# Designing a minibinder against an 8-oxo-dGTP diphosphatase

The target, an 8-oxo-dGTP diphosphatase from Planctomycetota: MDVPTGTAQSAAAAQPGRRRGVIAIARRGGRFLAIRRGPGVAAGGTICFPGGHIEPGEEEAEAVVRECREEVAAEVAAVACVWRSVSPWGTELAWWTATLVDASRLTPHPVEVSEILWLSAEEMIEHPELLSGNRPFLEAVIAGRLQL

The starting design, an 88-residue minibinder: SLEEFIRRKLDELAESNLGEKAAIKFLEDMIFEAPKFPGVKRATLSADGDKAIVNVEFEDGSKLEVEYDKLKPKYIEIILKQMENDPF

The site centers on the target's Pro88 and Trp89, in a loop between two strands. The binder's second helix, first strand and third helix gather around this loop. Its tail extends further, placing Asp86 beside the target's Ser87 and Thr91, and Phe88 among the target's Gly21, Ile23, Gly52, His53, Thr91 and Leu93.

All structures here are models, and every verdict on binding comes from a computed assessment of the interface, not a measurement. Mutations are always in the binder, and each variant is made from and compared with the best design so far.

1. L27F ranks far worse. Leu27, in the second helix, lies against the target's Trp89. The variant cannot be placed reliably on the target, so its contacts are unknown. Phenylalanine is also hydrophobic, but its rigid ring may be too bulky here.

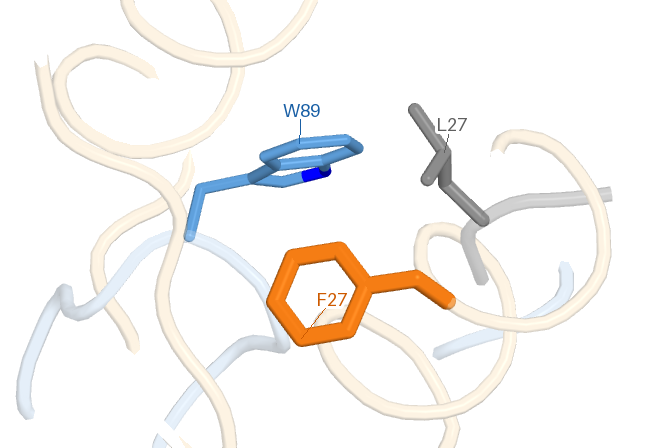
L27F beside target Trp89, overlaid on the earlier pose, with the old side chain gray, the new one orange and target residues blue. Here and below, any dashes link polar atoms that lie close in one sampled model; a bond that most other predictions lack is treated as absent in the text.

2. T44S is predicted to improve binding. In the first strand, Thr44 rests against the target's Pro88 and Gly90, whereas serine only grazes the stretch from Val86 to Gly90. Less contact does not obviously explain a gain, though dropping a methyl group may let the strand settle more comfortably. The mutation is kept.

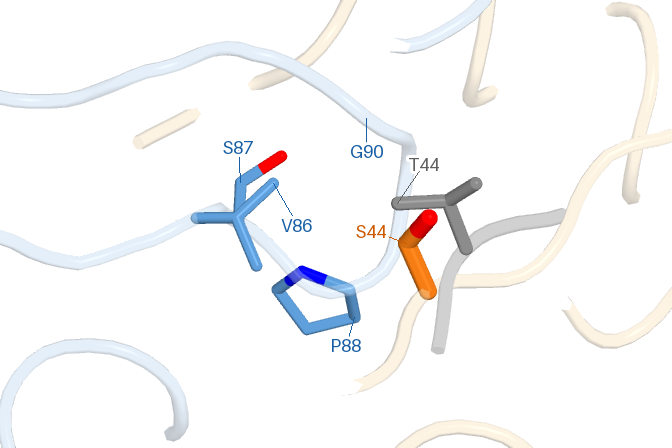
T44S with target Val86, Ser87, Pro88 and Gly90.

3. L45I+M83V leaves the ranking about the same. Like leucine, Ile45 touches the target's Trp89 and forms a main-chain hydrogen bond with its Pro88. In the third helix, Met83 only brushes the target's Arg19 and Trp89, while Val83 hydrogen-bonds to Arg19 through its backbone. The pair is tolerated but not adopted.

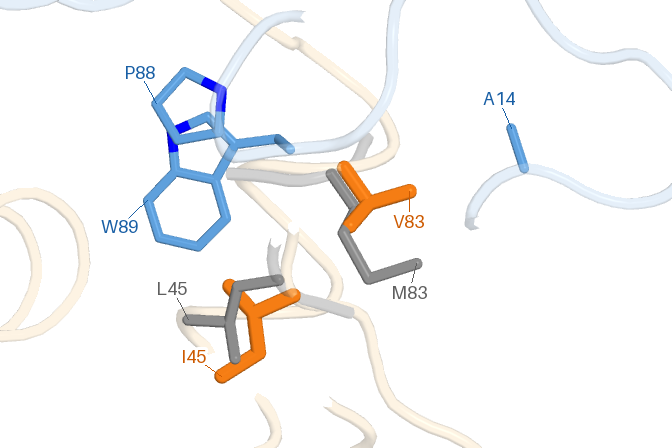
L45I+M83V with target Ala14, Pro88 and Trp89.

4. With S46P+F88W, predicted affinity is far lower. Ser46 has no persistent target contact, Phe88 occupies the pocket around the target's Ile23 and Leu93, and the variant has no dependable binding geometry. Proline could distort the first strand, or tryptophan could overfill the pocket; the two effects cannot be separated.

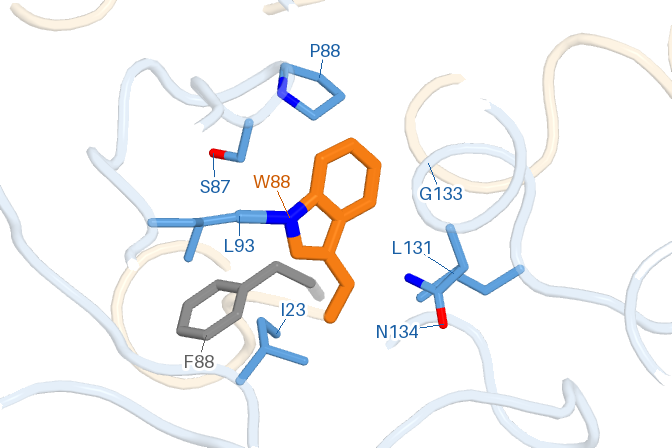
F88W with target residues including Ile23, Leu93, Leu131 and Asn134.

5. L45V+N55E ranks much worse. Leu45 lies against the target's Trp89, while Asn55, in the second strand, makes no lasting contact. The variant's placement is uncertain. Valine may be too short to support the tryptophan, or the new charge may disturb the binder's sheet.

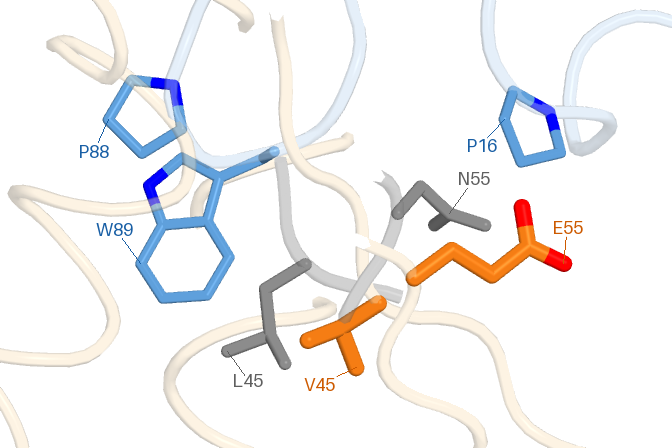
L45V+N55E, overlaid on the earlier pose, with target Pro16, Pro88 and Trp89.

6. F32L+L45I ranks better. Leu32, in the second helix, meets the same target residues as phenylalanine: Pro88, Ser132, Gly133 and Pro136. Ile45 preserves the contacts of Leu45, and the binder's Pro87 gains a backbone hydrogen bond to the target's Arg37. A smaller side chain at 32 may fit this surface more easily, but neither mutation is tested alone. Both are carried forward.

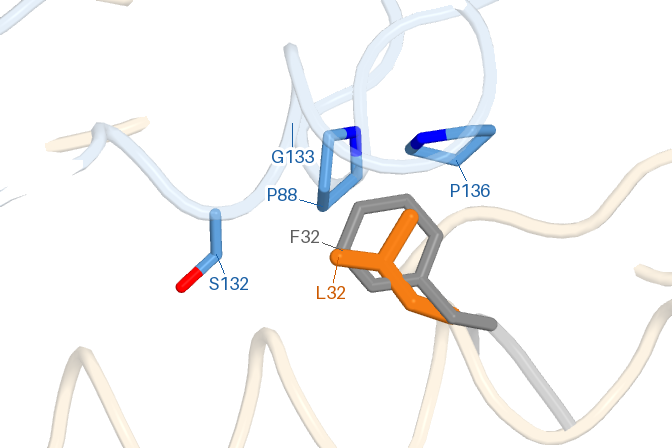
F32L with target Pro88, Ser132, Gly133 and Pro136.

7. Q82F+F88S is predicted to impair binding severely. Phe82, in the third helix, retains glutamine's contact with the target's Trp89 and adds Ala42. Ser88, however, touches only Leu93 of the pocket. The binder's Asp29 replaces Glu28 in hydrogen bonding to the target's Ser132, and its Arg42 loses a salt bridge with the target's Glu92. The vacated pocket is a plausible cause, although Phe82 may contribute.

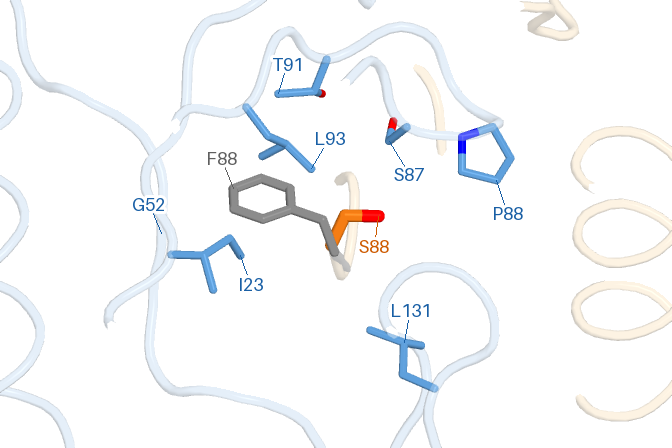
F88S with target residues including Ile23, Gly52, Thr91 and Leu93.

8. For K51G+Q82N, predicted affinity is higher. Position 51, in the second strand, stays clear of the target, and the shorter Asn82 still rests against its Trp89. The binder's Arg42 now approaches the target's Arg18, a pairing of like charges that would not normally help. The contacts leave the gain unexplained, and both mutations are retained.

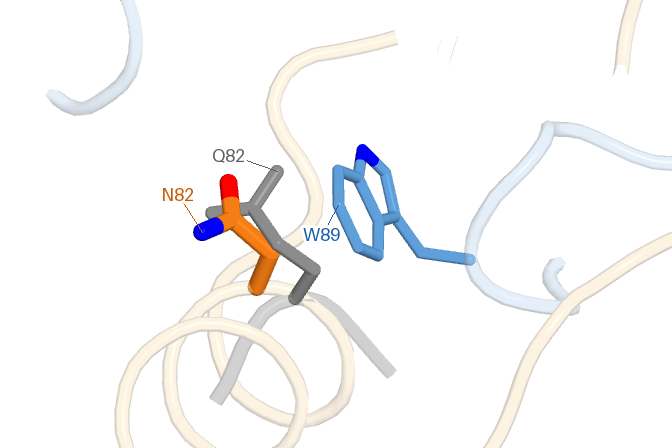
Q82N beside target Trp89.

9. D86T ranks far worse. Asp86 hydrogen-bonds to the target's Ser87 and Thr91 while touching Trp89. Threonine keeps the Thr91 bond and the Trp89 contact but loses Ser87. The binder's Glu28 also leaves the target's Ser132, and the Arg42 salt bridge breaks. New contacts from the binder's Ile24 and Asp29 do not compensate. A carboxylate can accept hydrogen bonds on both oxygens, which probably suits these two target hydroxyls.

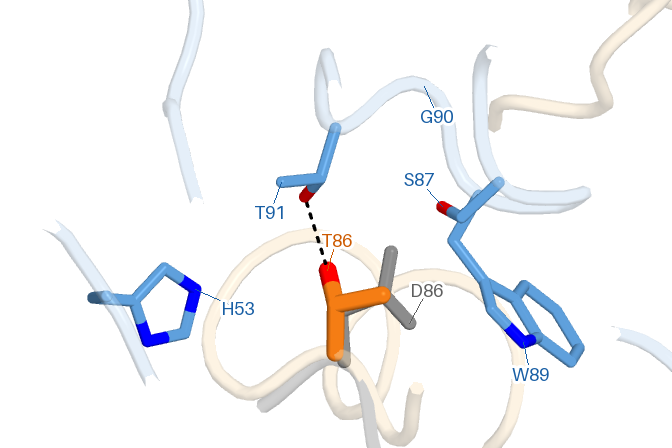
D86T with target His53, Ser87, Trp89, Gly90 and Thr91.

10. M83F+E84H sharply lowers predicted affinity. At the end of the third helix, Met83 has only marginal contacts, and Glu84 makes a backbone hydrogen bond to the target's Arg19. No trustworthy complex emerges. Added bulk or the loss of negative charge near that arginine could be responsible.

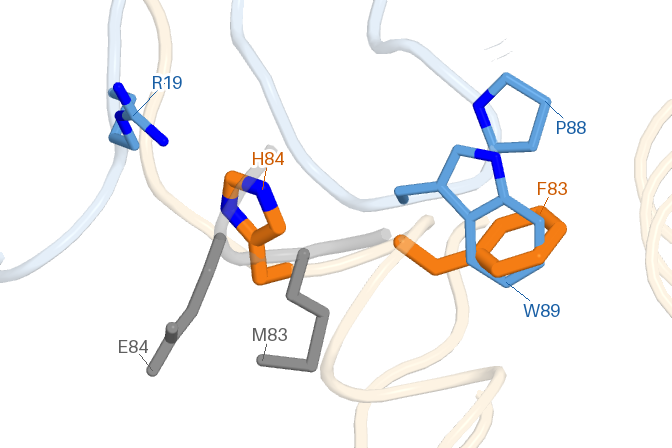
M83F+E84H, overlaid on the earlier pose, with target Arg19, Pro88 and Trp89.

11. D86F is predicted to impair binding greatly. The model cannot settle on an arrangement for this variant. A phenyl ring cannot replace aspartate's hydrogen bonds to the target's Ser87 and Thr91, and it probably crowds this polar spot as well.

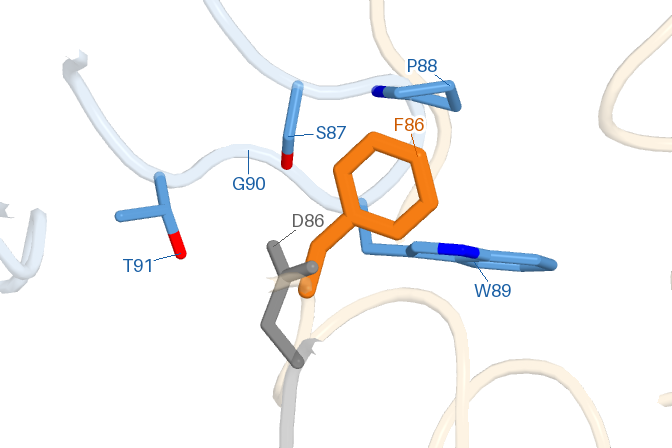
D86F, overlaid on the earlier pose, with target Ser87 through Thr91.

12. R42K+F88A ranks worse. In the first strand, Lys42 keeps arginine's contact with the target's Val86 and its salt bridge to Glu92, and is no longer close to Arg18. Ala88 reaches only the target's Leu93. As with serine, an underfilled pocket is the likelier cause, though the decline is milder here and neither mutation is isolated.

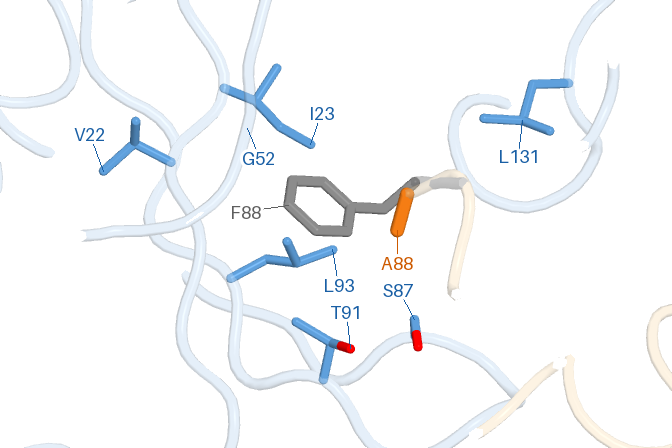
F88A with target residues including Ile23, Gly52, Thr91 and Leu93.

13. With F88R, predicted affinity falls steeply. Arginine hydrogen-bonds to the backbone of the target's Phe49 and Gly51 and touches Leu93, but gives up the ring's other contacts and brings positive charge near the target's Arg37. The binder also loses the Glu28 bond to Ser132 and the Arg42 salt bridge. This single mutation suggests that new hydrogen bonds cannot substitute for a well-fitting nonpolar ring.

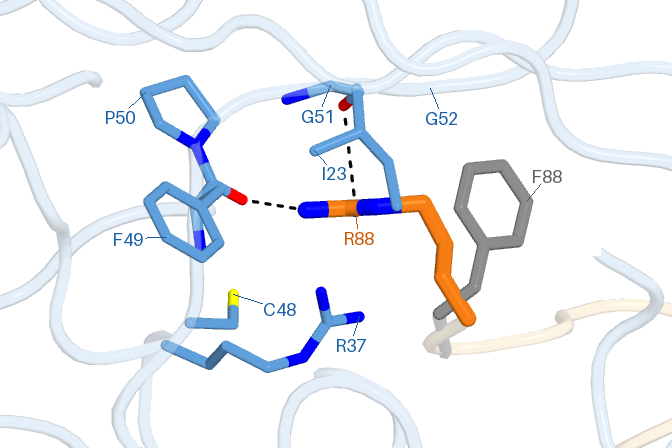
F88R with target residues including Ile23, Arg37, Phe49 and Gly51.

14. D86E ranks far worse. Glutamate still hydrogen-bonds to the target's Ser87 and Thr91 and touches Trp89, but the binder shifts on the target. Its Pro87 comes to rest against the target's Arg37, while its Glu28 loses Ser132. The extra methylene seems to preserve the local bonds at the expense of the wider fit, so length appears to matter as well as chemistry.

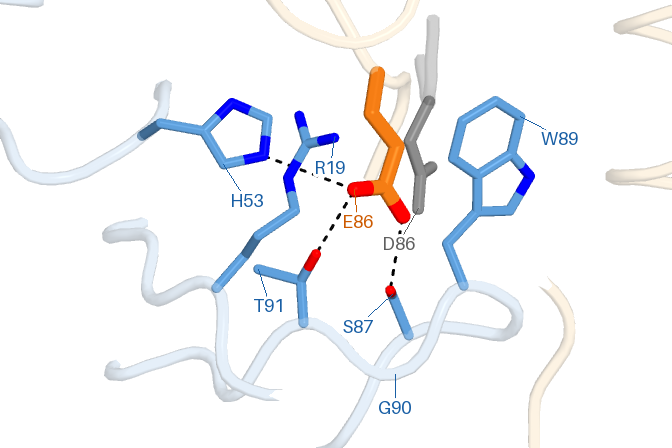
D86E with target residues including Ser87, Trp89 and Thr91.

15. E28D is predicted to impair binding. From the second helix, Glu28 lies along the target's Pro88, Trp89 and Ser132 and hydrogen-bonds to the latter two. Aspartate retains only the Ser132 bond. It has the same charge but apparently lacks the reach to span these two parts of the target.

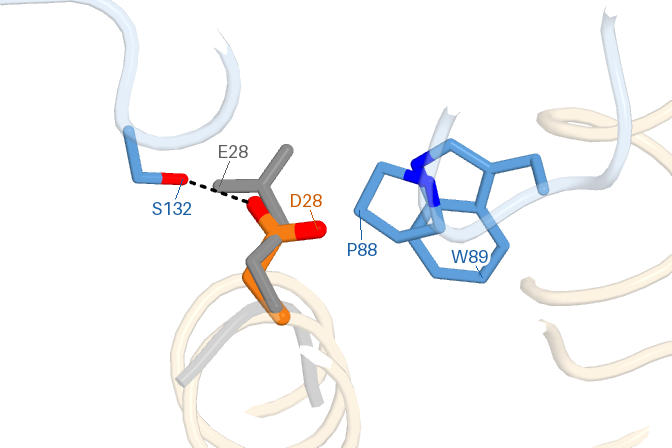
E28D with target Pro88, Trp89 and Ser132.

16. M83K+N85E gives a much lower predicted affinity. Both original residues skim the target's Arg19, with Met83 also near Trp89 and the tail's Asn85 near Ala42. The variant has no reliable placement. Lysine might repel Arg19, or the new charges might rearrange the tail, but no contacts are available to decide.

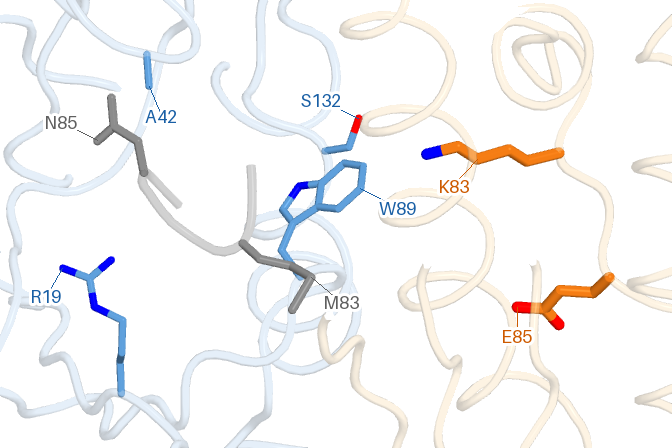
M83K+N85E, overlaid on the earlier pose, with target Arg19, Ala42, Trp89 and Ser132.

The best design overall is variant 8, which carries F32L+T44S+L45I+K51G+Q82N. It ranks far better than the start, and its interface is predicted with confidence.

Its sequence: SLEEFIRRKLDELAESNLGEKAAIKFLEDMILEAPKFPGVKRASISADGDGAIVNVEFEDGSKLEVEYDKLKPKYIEIILKNMENDPF

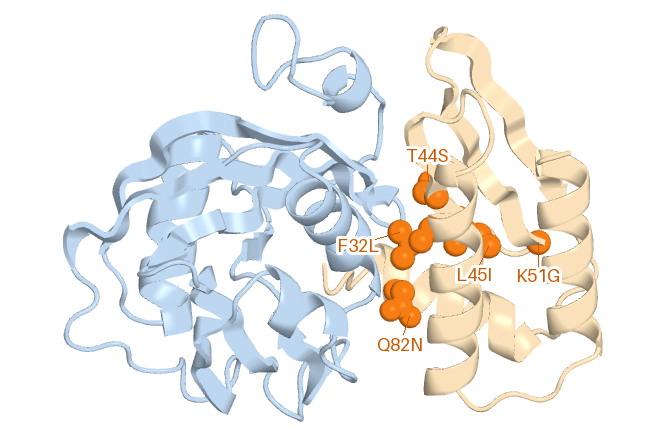
The final complex, with the target pale blue, the binder pale orange and side chains that differ from the start as orange spheres.

The predictions favor a binder that closely surrounds the target's Pro88 and Trp89. Aliphatic side chains do much of this: Leu27, Ile45 and Ile79 meet the tryptophan, alongside Asn82, while Ile31 and Leu32 meet the proline. Position 45 adds a main-chain hydrogen bond, and serine is preferred to threonine beside it at 44. Position 28 favors glutamate, long enough to link the target's Trp89 and Ser132. At the edge, the binder's Arg42 and Glu57 form modelled salt bridges with the target's Glu92 and Arg18, though their value is not tested separately.

In the tail, the predictions favor aspartate at 86, to bridge the target's Ser87 and Thr91, and phenylalanine at 88, to fill the pocket around its Ile23 and Leu93. They argue against a bulky ring at 27, a shorter acid at 28, a longer or uncharged residue at 86, and a positive charge at 88. Shrinking or enlarging residue 88, or placing new bulk or charge at 83 to 85, also looks risky, although that evidence comes only from paired mutations.